Scientist: The target is an ATP-dependent DNA ligase from Pseudomonadota, possibly just one domain: MKIKCIQSESFAIVGYEPSAIALGGIGRLLLAARKGDGLVYVGGVGTGFTQATGTALRKQMDKLIIDKPSLAMPLRKKGYRWIKPQLIAEIALRGWTDDGKLRHASYKGLRHDADEASVYRLR

The starting binder is a nanobody: QVQLQESGGGLVQPGGSLRLSCAASGSIYDVIRKGWYRQTPGNQRELVATINGLDSTYYADSLKGRFTISRENAENTVYLQMNSLKPEDTAIYYCKYLSFTEDAKWKQYWGQGTQVTVSS

Co-folded model of the target and the binder:
Amino acid sequence: MKIKCIQSESFAIVGYEPSAIALGGIGRLLLAARKGDGLVYVGGVGTGFTQATGTALRKQMDKLIIDKPSLAMPLRKKGYRWIKPQLIAEIALRGWTDDGKLRHASYKGLRHDADEASVYRLR
Amino acid sequence: QVQLQESGGGLVQPGGSLRLSCAASGSIYDVIRKGWYRQTPGNQRELVATINGLDSTYYADSLKGRFTISRENAENTVYLQMNSLKPEDTAIYYCKYLSFTEDAKWKQYWGQGTQVTVSS
């Protein structure tokens, strides 16, 4: 079996799950890739934040809250907070699961130099 | 169909200034980002500046301090103030709006482009 290399790719932030431990923090970021002209959920990332970076990102996301997910296929889960997909995250990953979710993903930071064309495109 | 139209381009000497404007011909709902891009012959369009619905701005590193993006919500307009222009700023400048529609799709709106030429 082949060893998967670490990749660095960009994804749209479509929501988050609050931290159960740190008030005003992030438990998981919810990420989407492009498919056609829509966004498809590709999983969450729960690592790669400091307390400071997580809190700062949470403050930005809390200004973008929306009622329905910005996803081509509806996704419902208790505890998720959905946001307008204005923020692009750089993510380290070691490939994809069989059901199309990020494997071993870690948050690297926001892409301030990027637009939506930089968001990873699924086939 | 809603169209974007740039204005304010033209010929200017090095060190000069121009203000680009971009206006939509109708309503575009759920706009999440507006931006300016530029393109020289034989190259891909490059990002110049963006502004989002929270008035958070971004500029390409080489342009910092010389260009300012701003928007007018009441008139659905975006501007690019370009100061201290250099010959390497010569390009076609395009505005772009990004919306996210009710059926969960990104939709891009591009202007036709306006020529900016910096030459003595």
């Amino acid at each position: 079996m082949k060893i998967k290399c670490i990749q660095s790719e960009s994804f749209a932030i479509v929501g988050y799950e609050p931290s159960a431990i740190a008030l005003g923090g992030i438990g998981r970021l919810l990420l989407a890739a492009r498919k056609g002209d829509g966004l498809v959920y590709v999983g969450g990332v729960g690592t790669g934040f400091t307390q400071a970076t997580g809190t700062a990102l949470r403050k930005q996301m809390d200004k973008l809250i929306i009622d329905k997910p910005s996803l081509a296929m509806p996704l419902r889960k208790k505890g998720y907070r959905w946001i307008k997909p204005q923020l692009i995250a750089e993510i380290a990953l070691r490939g994809w699961t069989d059901d199309g979710k990020l494997r071993h993903a870690s948050y690297k930071g926001l892409r301030h130099d990027a637009d939506e064309a930089s968001v990873y495109r699924l086939r | 169909q809603v169209q974007l139209q740039e204005s304010g381009g033209g010929l200017v000497q090095p060190g000069g200034s121009l203000r680009l404007s971009c206006a939509a011909s109708g309503s575009i709902y759920d706009v999440i980002r507006k931006g300016w891009y530029r393109q020289t012959p034989g190259n891909q369009r490059e990002l110049v500046a963006t502004i989002n619905g929270l008035d958070s701005t971004y500029y390409a590193d080489s342009l910092k301090g010389r260009f300012t993006i701003s928007r007018e919500n009441a008139e659905n307009t975006v501007y690019l103030q370009m100061n201290s222009l250099k010959p390497e700023d010569t390009a076609i400048y395009y505005c772009k709006y990004l919306s996210f529609t009710e059926d969960a799709k990104w939709k891009q709106y591009w202007g036709q482009g306006t020529q900016v030429t910096v030459s003595s």

Both are numbered sequentially, without an antibody numbering scheme. How does it sit?

Colleague: Every structure and outcome here comes from prediction, not from laboratory measurement. The binder's R33, Y37, K96, L98 and Q108 gather around the target's acidic D115 and E116. In CDR3, W106 lies against target A12, R34, L39, E116 and V119, with F100 nearby on L39, S70 and P85. CDR1 meets target Q86, and CDR2 reaches K63, L64, H112 and D113.

Scientist: Binder Y58, in CDR2, rests against target H112 and D113. Is binding preserved with Y58→F?

Colleague: Yes, it's predicted to be essentially preserved. Phenylalanine keeps both contacts, so the hydroxyl seems dispensable here. The starting design remains the current lead.

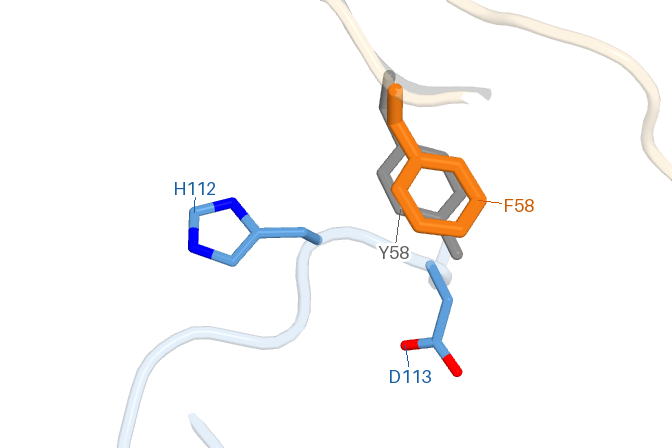
Y58→F beside target H112 and D113, with the old side chain gray, the new one orange and target residues blue. These views use one predicted model apiece and draw its polar contacts as dashes; the discussion ignores those that don't recur across predictions.

Scientist: Binder I32 touches target Q86, L54 touches K63 and L64, and K105 salt-bridges D37. Would a design with I32→V, L54→I and K105→P beat the current lead?

Colleague: Probably not; it's predicted to fall short, with no reliable placement on the target. Proline removes a charge and constrains the CDR3 backbone, but the other mutations could also be responsible.

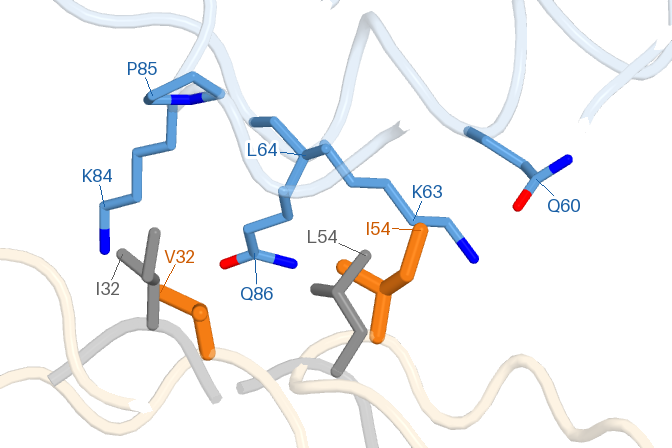
L54→I and I32→V with target K63, L64 and Q86.

Scientist: Binder S56, in CDR2, has no consistent contact. Which way, if any, would S56→N move binding?

Colleague: Upward, in the prediction, so this becomes the current lead. Asparagine only grazes Q60 on a target helix, too little contact to explain the gain.

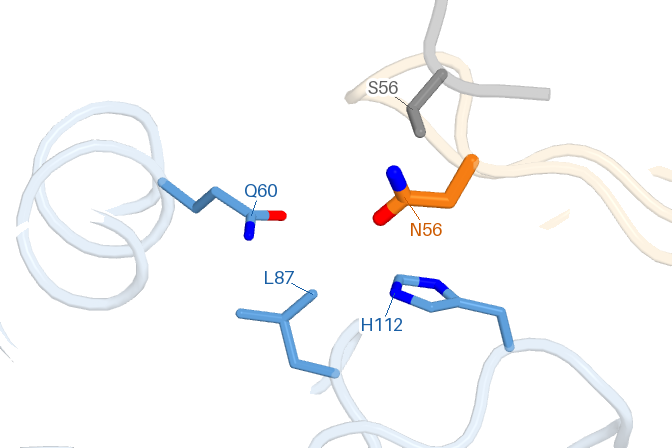
S56→N near target Q60, L87 and H112.

Scientist: Next, G53→S, at a CDR2 glycine that brushes target Q86. Is that a better binder than the current lead?

Colleague: No, they're predicted to be on par. Serine hydrogen-bonds to Q86, and binder Q108 settles against target E116, but we keep glycine. A new hydrogen bond may only replace one made with water.

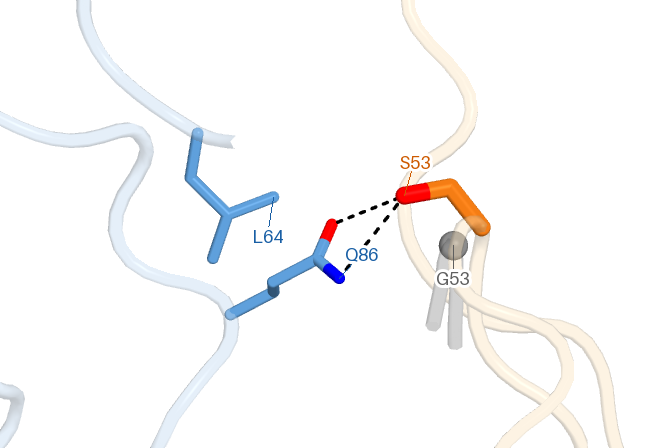
G53→S with target L64 and Q86.

Scientist: In the current lead, L54 lies against target Q60, K63 and L64, N56 grazes Q60, and Y58 meets H112 and D113. Does binding survive L54→Y, N56→H and Y58→L?

Colleague: It's predicted to drop sharply, and no convincing complex emerges. Two added rings and one removed may reshape CDR2 too much, though I can't single out a mutation.

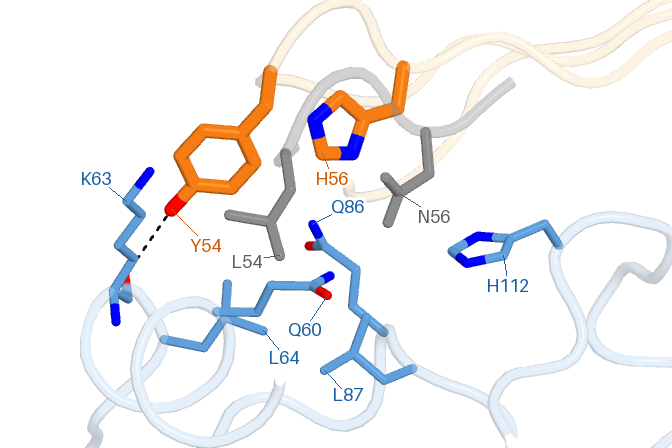
L54→Y and N56→H near target Q60, K63, L64 and H112.

Scientist: Binder F100 now sits on target S70 and P85. Would F100→M beat the current lead?

Colleague: Probably not; they come out even, so F100 stays. Methionine keeps both contacts, and the backbone of binder G53 gains a hydrogen bond to target Q86. A long, flexible hydrophobic chain can apparently stand in for the ring.

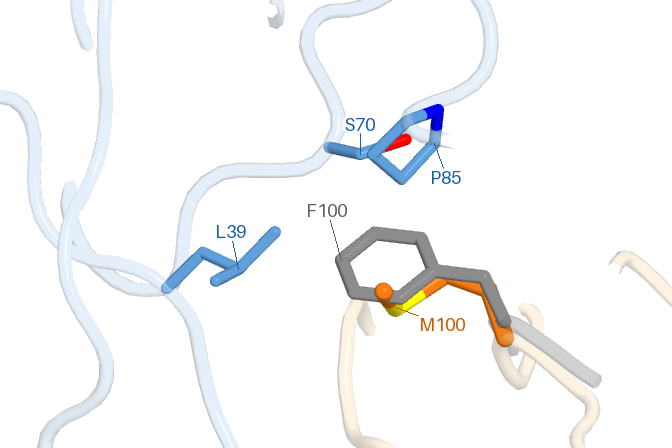
F100→M with target L39, S70 and P85.

Scientist: Where would L54→K, N56→F and K105→N take binding? Those binder positions currently touch the target's Q60/K63/L64 patch, Q60 and D37, respectively.

Colleague: Downward, by prediction. F56 leans on target Q60 and N105 still meets D37, but K54 finds no stable partner. Losing leucine's packing or the charge at 105 could outweigh the added contact.

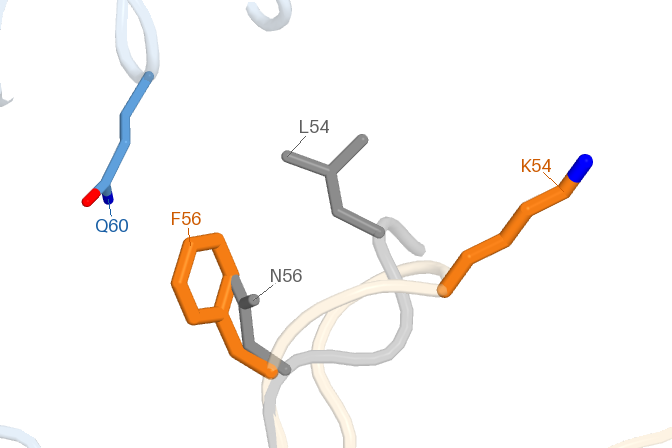
L54→K and N56→F near target Q60, with the old binder overlaid on the new pose.

Scientist: Consider G53→T beside target Q86, L54→Y at the Q60/K63/L64 patch, and F100→M over S70 and P85. A better binder?

Colleague: No, it's predicted to be far poorer, with its placement uncertain. F100→M is tolerated alone, so suspicion falls on crowding in CDR2. Both designs containing L54→Y fare badly, but neither isolates it.

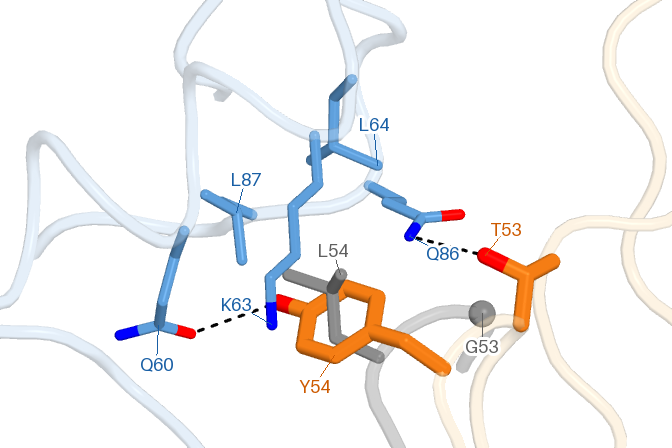
L54→Y and G53→T with target Q60, K63, L64 and Q86.

Scientist: Binder I32 lies along target K84, P85 and Q86, K96 salt-bridges E116, and F100 covers S70 and P85. Is binding retained with I32→S, K96→N and F100→W?

Colleague: No, the prediction is greatly reduced binding and no dependable pose. The design gives up a hydrophobic side chain and a charge pair while enlarging a ring, and any of these could hurt.

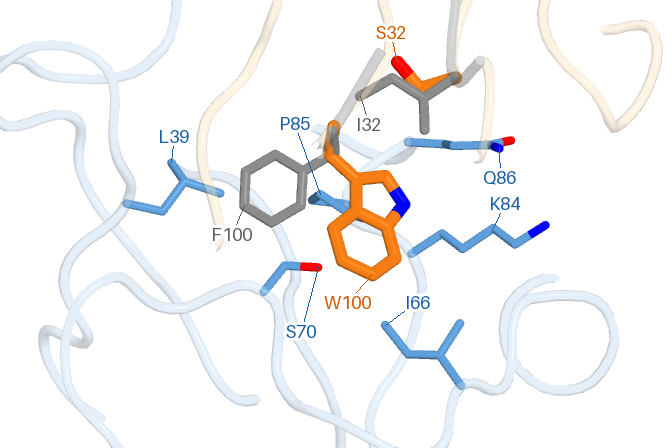
F100→W and I32→S near target S70, K84, P85 and Q86.

Scientist: Would K96→W alone, replacing the lysine paired with target E116, beat the current lead?

Colleague: Probably not; it's predicted to fall far short, without a credible pose. Tryptophan can't supply that salt bridge and brings a bulky ring beside two acidic residues. Charge, fit or both probably matter here.

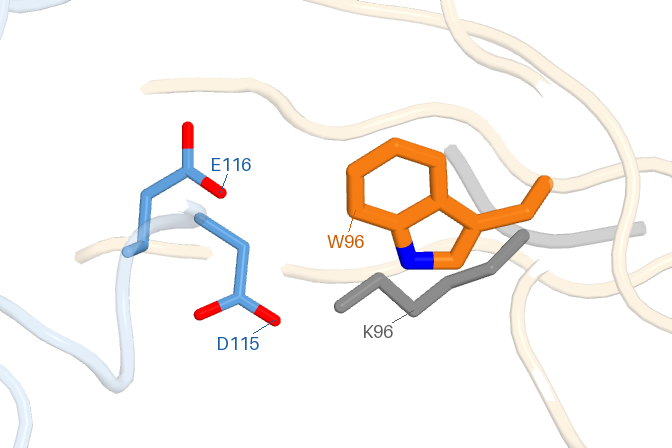
K96→W beside target D115 and E116.

Scientist: Back to binder N56, lightly touching target Q60. In what direction would N56→T move binding?

Colleague: Downward, as modelled. Threonine grazes target H112 instead. Asparagine outperforms both serine and threonine, perhaps because it suits the loop's conformation, but the contacts don't settle that.

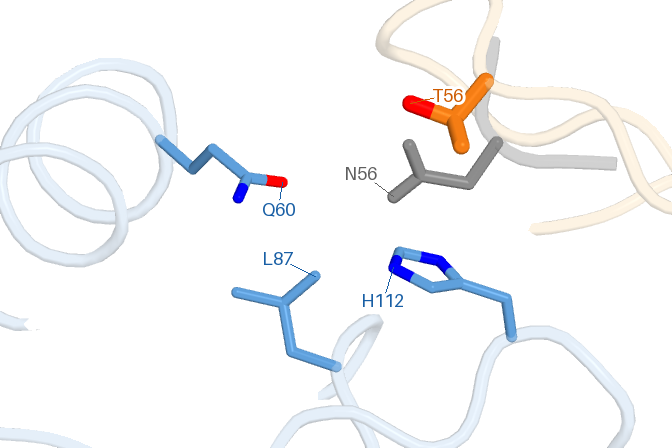
N56→T near target Q60, L87 and H112.

Scientist: Binder W106 nestles against target R34, L39, E116 and V119 and pairs backbones with D37, while I32 and F100 flank P85. Do I32→R, F100→Y and W106→Y make a better binder?

Colleague: No, a much poorer one is predicted, with no trustworthy arrangement. Tyrosine may cover too little of tryptophan's broad site, and R32 could repel target K84. Their effects can't be separated.

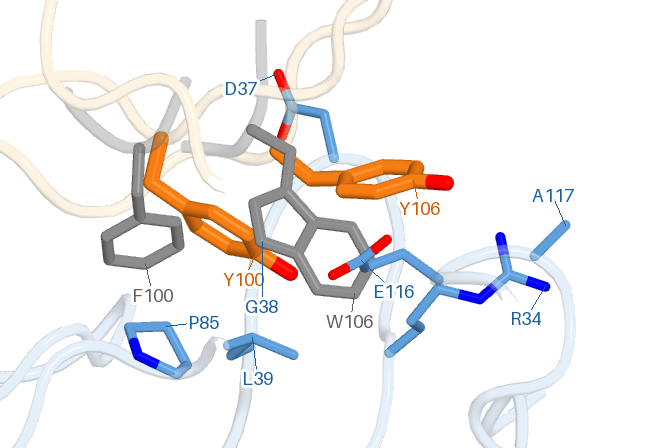
W106→Y and F100→Y with target R34, D37, L39, P85 and E116.

Scientist: Binder R33 hydrogen-bonds to the backbone of target Q86 and salt-bridges E116. I32 lies along K84 to Q86, and L54 on the Q60/K63/L64 patch. Does binding hold with I32→D, R33→Y and L54→A?

Colleague: No, it's predicted to fall steeply, and the pose is unresolved. Removing arginine and adding aspartate plausibly suits this acidic site badly, though two hydrophobic side chains also go.

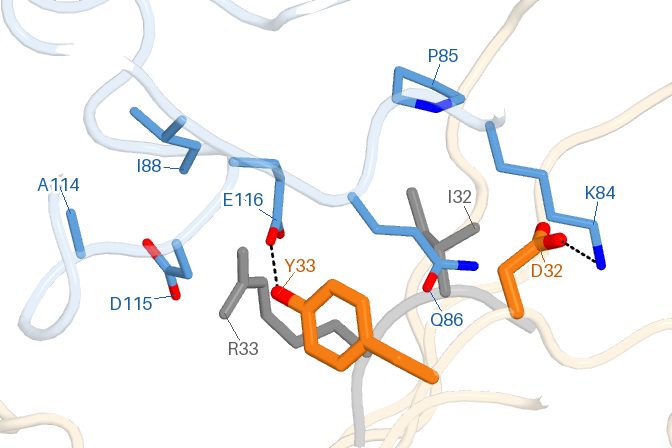
R33→Y and I32→D near target K84, Q86, D115 and E116.

Scientist: Binder L98, in CDR3, presses against target E116. Would L98→K beat the current lead?

Colleague: Probably not; it's predicted to trail badly and has no clear pose. Lysine beside glutamate sounds attractive, but binder R33 and K96 already pair with E116. Another charge may crowd them while sacrificing leucine's packing.

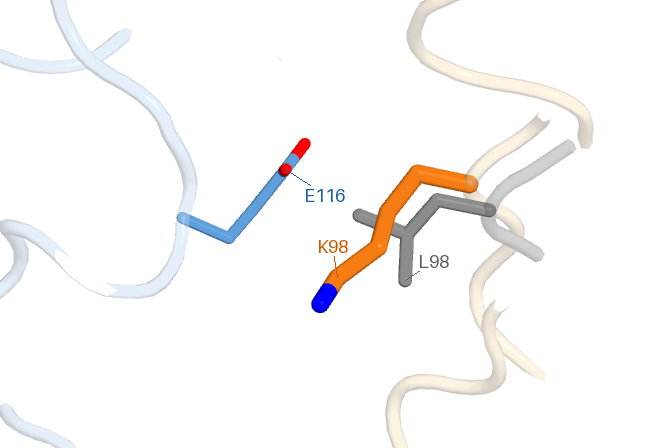
L98→K beside target E116.

Scientist: Binder N52 skims target Q86 and L87, A104 rests on S70 and L71, and Q108 only brushes E116. Which way would N52→L, A104→K and Q108→R move binding?

Colleague: Upward, in the prediction, making this the current lead. L52 lies against target Q86, K104 touches S70 and hydrogen-bonds to P69's backbone, and R108 salt-bridges both D37 and E116. Binder I32 and R33 gain hydrogen bonds involving backbone atoms, with target Q86 and A114 respectively, and framework L47 meets D113, while L54 loses its contacts. Bridging two acids looks helpful, but the credit belongs to the trio.

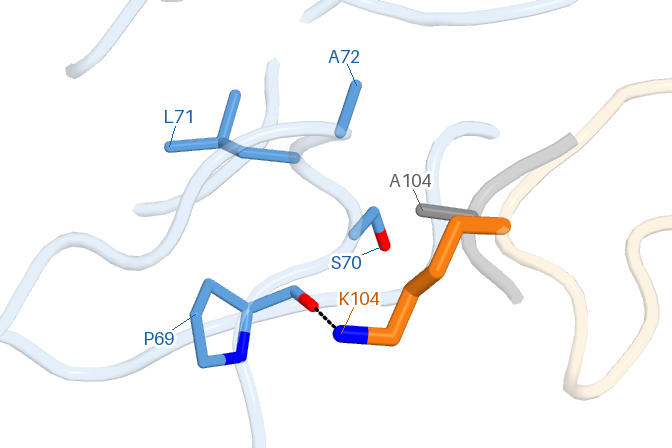
A104→K with target P69, S70 and L71.

Scientist: Here binder F100 contacts target L39, S70 and P85. Does F100→L give a better binder?

Colleague: No, it's predicted to be poorer. Leucine touches target K84 and P85, losing L39 and S70. Binder D30 gains a salt bridge to K84, but I32 loses some contacts and K104 shifts. Leucine may lack the reach of phenylalanine or methionine.

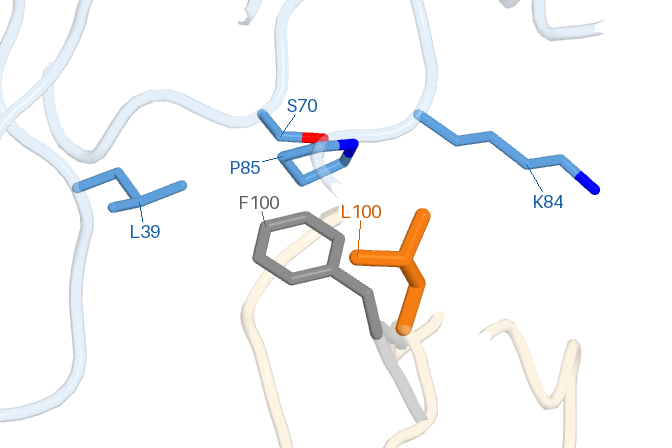
F100→L with target L39, S70, K84 and P85.

Scientist: Binder E102, in CDR3, has no lasting target contact. Is binding preserved with E102→R?

Colleague: It's predicted to be preserved and improved, so this becomes the current lead. Arginine makes no consistent contact either, but binder D30 salt-bridges target K84 and W106 reaches P85. The effect seems indirect, perhaps through loop shape or overall charge.

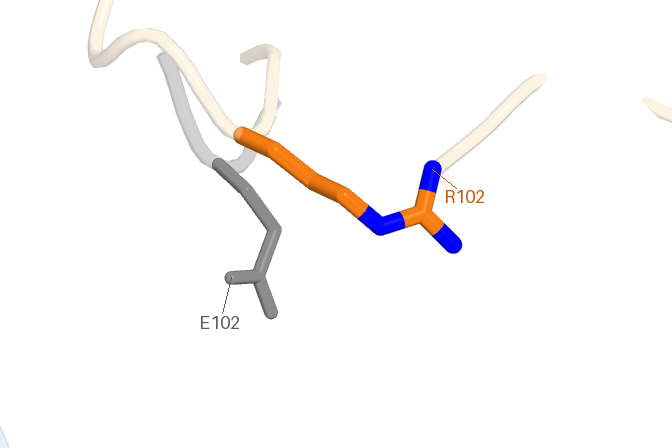
E102→R, with no target residue close enough to be drawn.

Scientist: Which design is best overall?

Colleague: That one, carrying N52→L, S56→N, E102→R, A104→K and Q108→R. It's predicted to bind far better than the start, with moderate confidence in the interface: QVQLQESGGGLVQPGGSLRLSCAASGSIYDVIRKGWYRQTPGNQRELVATILGLDNTYYADSLKGRFTISRENAENTVYLQMNSLKPEDTAIYYCKYLSFTRDKKWKRYWGQGTQVTVSS

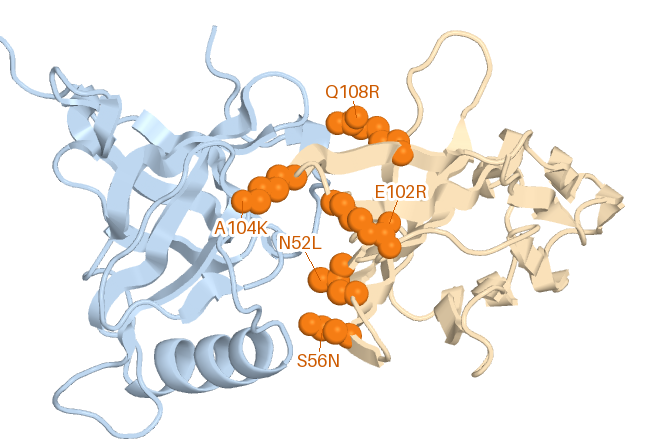
The final complex, with the target pale blue, the binder pale orange and side chains that differ from the start as orange spheres.

Scientist: So what does this target want from a binder?

Colleague: The predictions favor well-placed positive charges at its acidic residues: binder K96 pairs with target D115 and E116, and R108 with D37 and E116. Alongside, they favor leucine at 98 and phenylalanine, or possibly methionine, at 100. W106 makes the broadest contact, while I32, R33 and L52 hold target Q86, though none of those four is tested alone. N56 and R102 help for reasons their own contacts don't reveal.

They disfavor tryptophan at 96, lysine at 98, threonine at 56 and leucine at 100. Combinations changing I32 or L54 also fare poorly, although L54 has no steady contact in the best design. Positive charge appears useful only where it leaves the packing intact.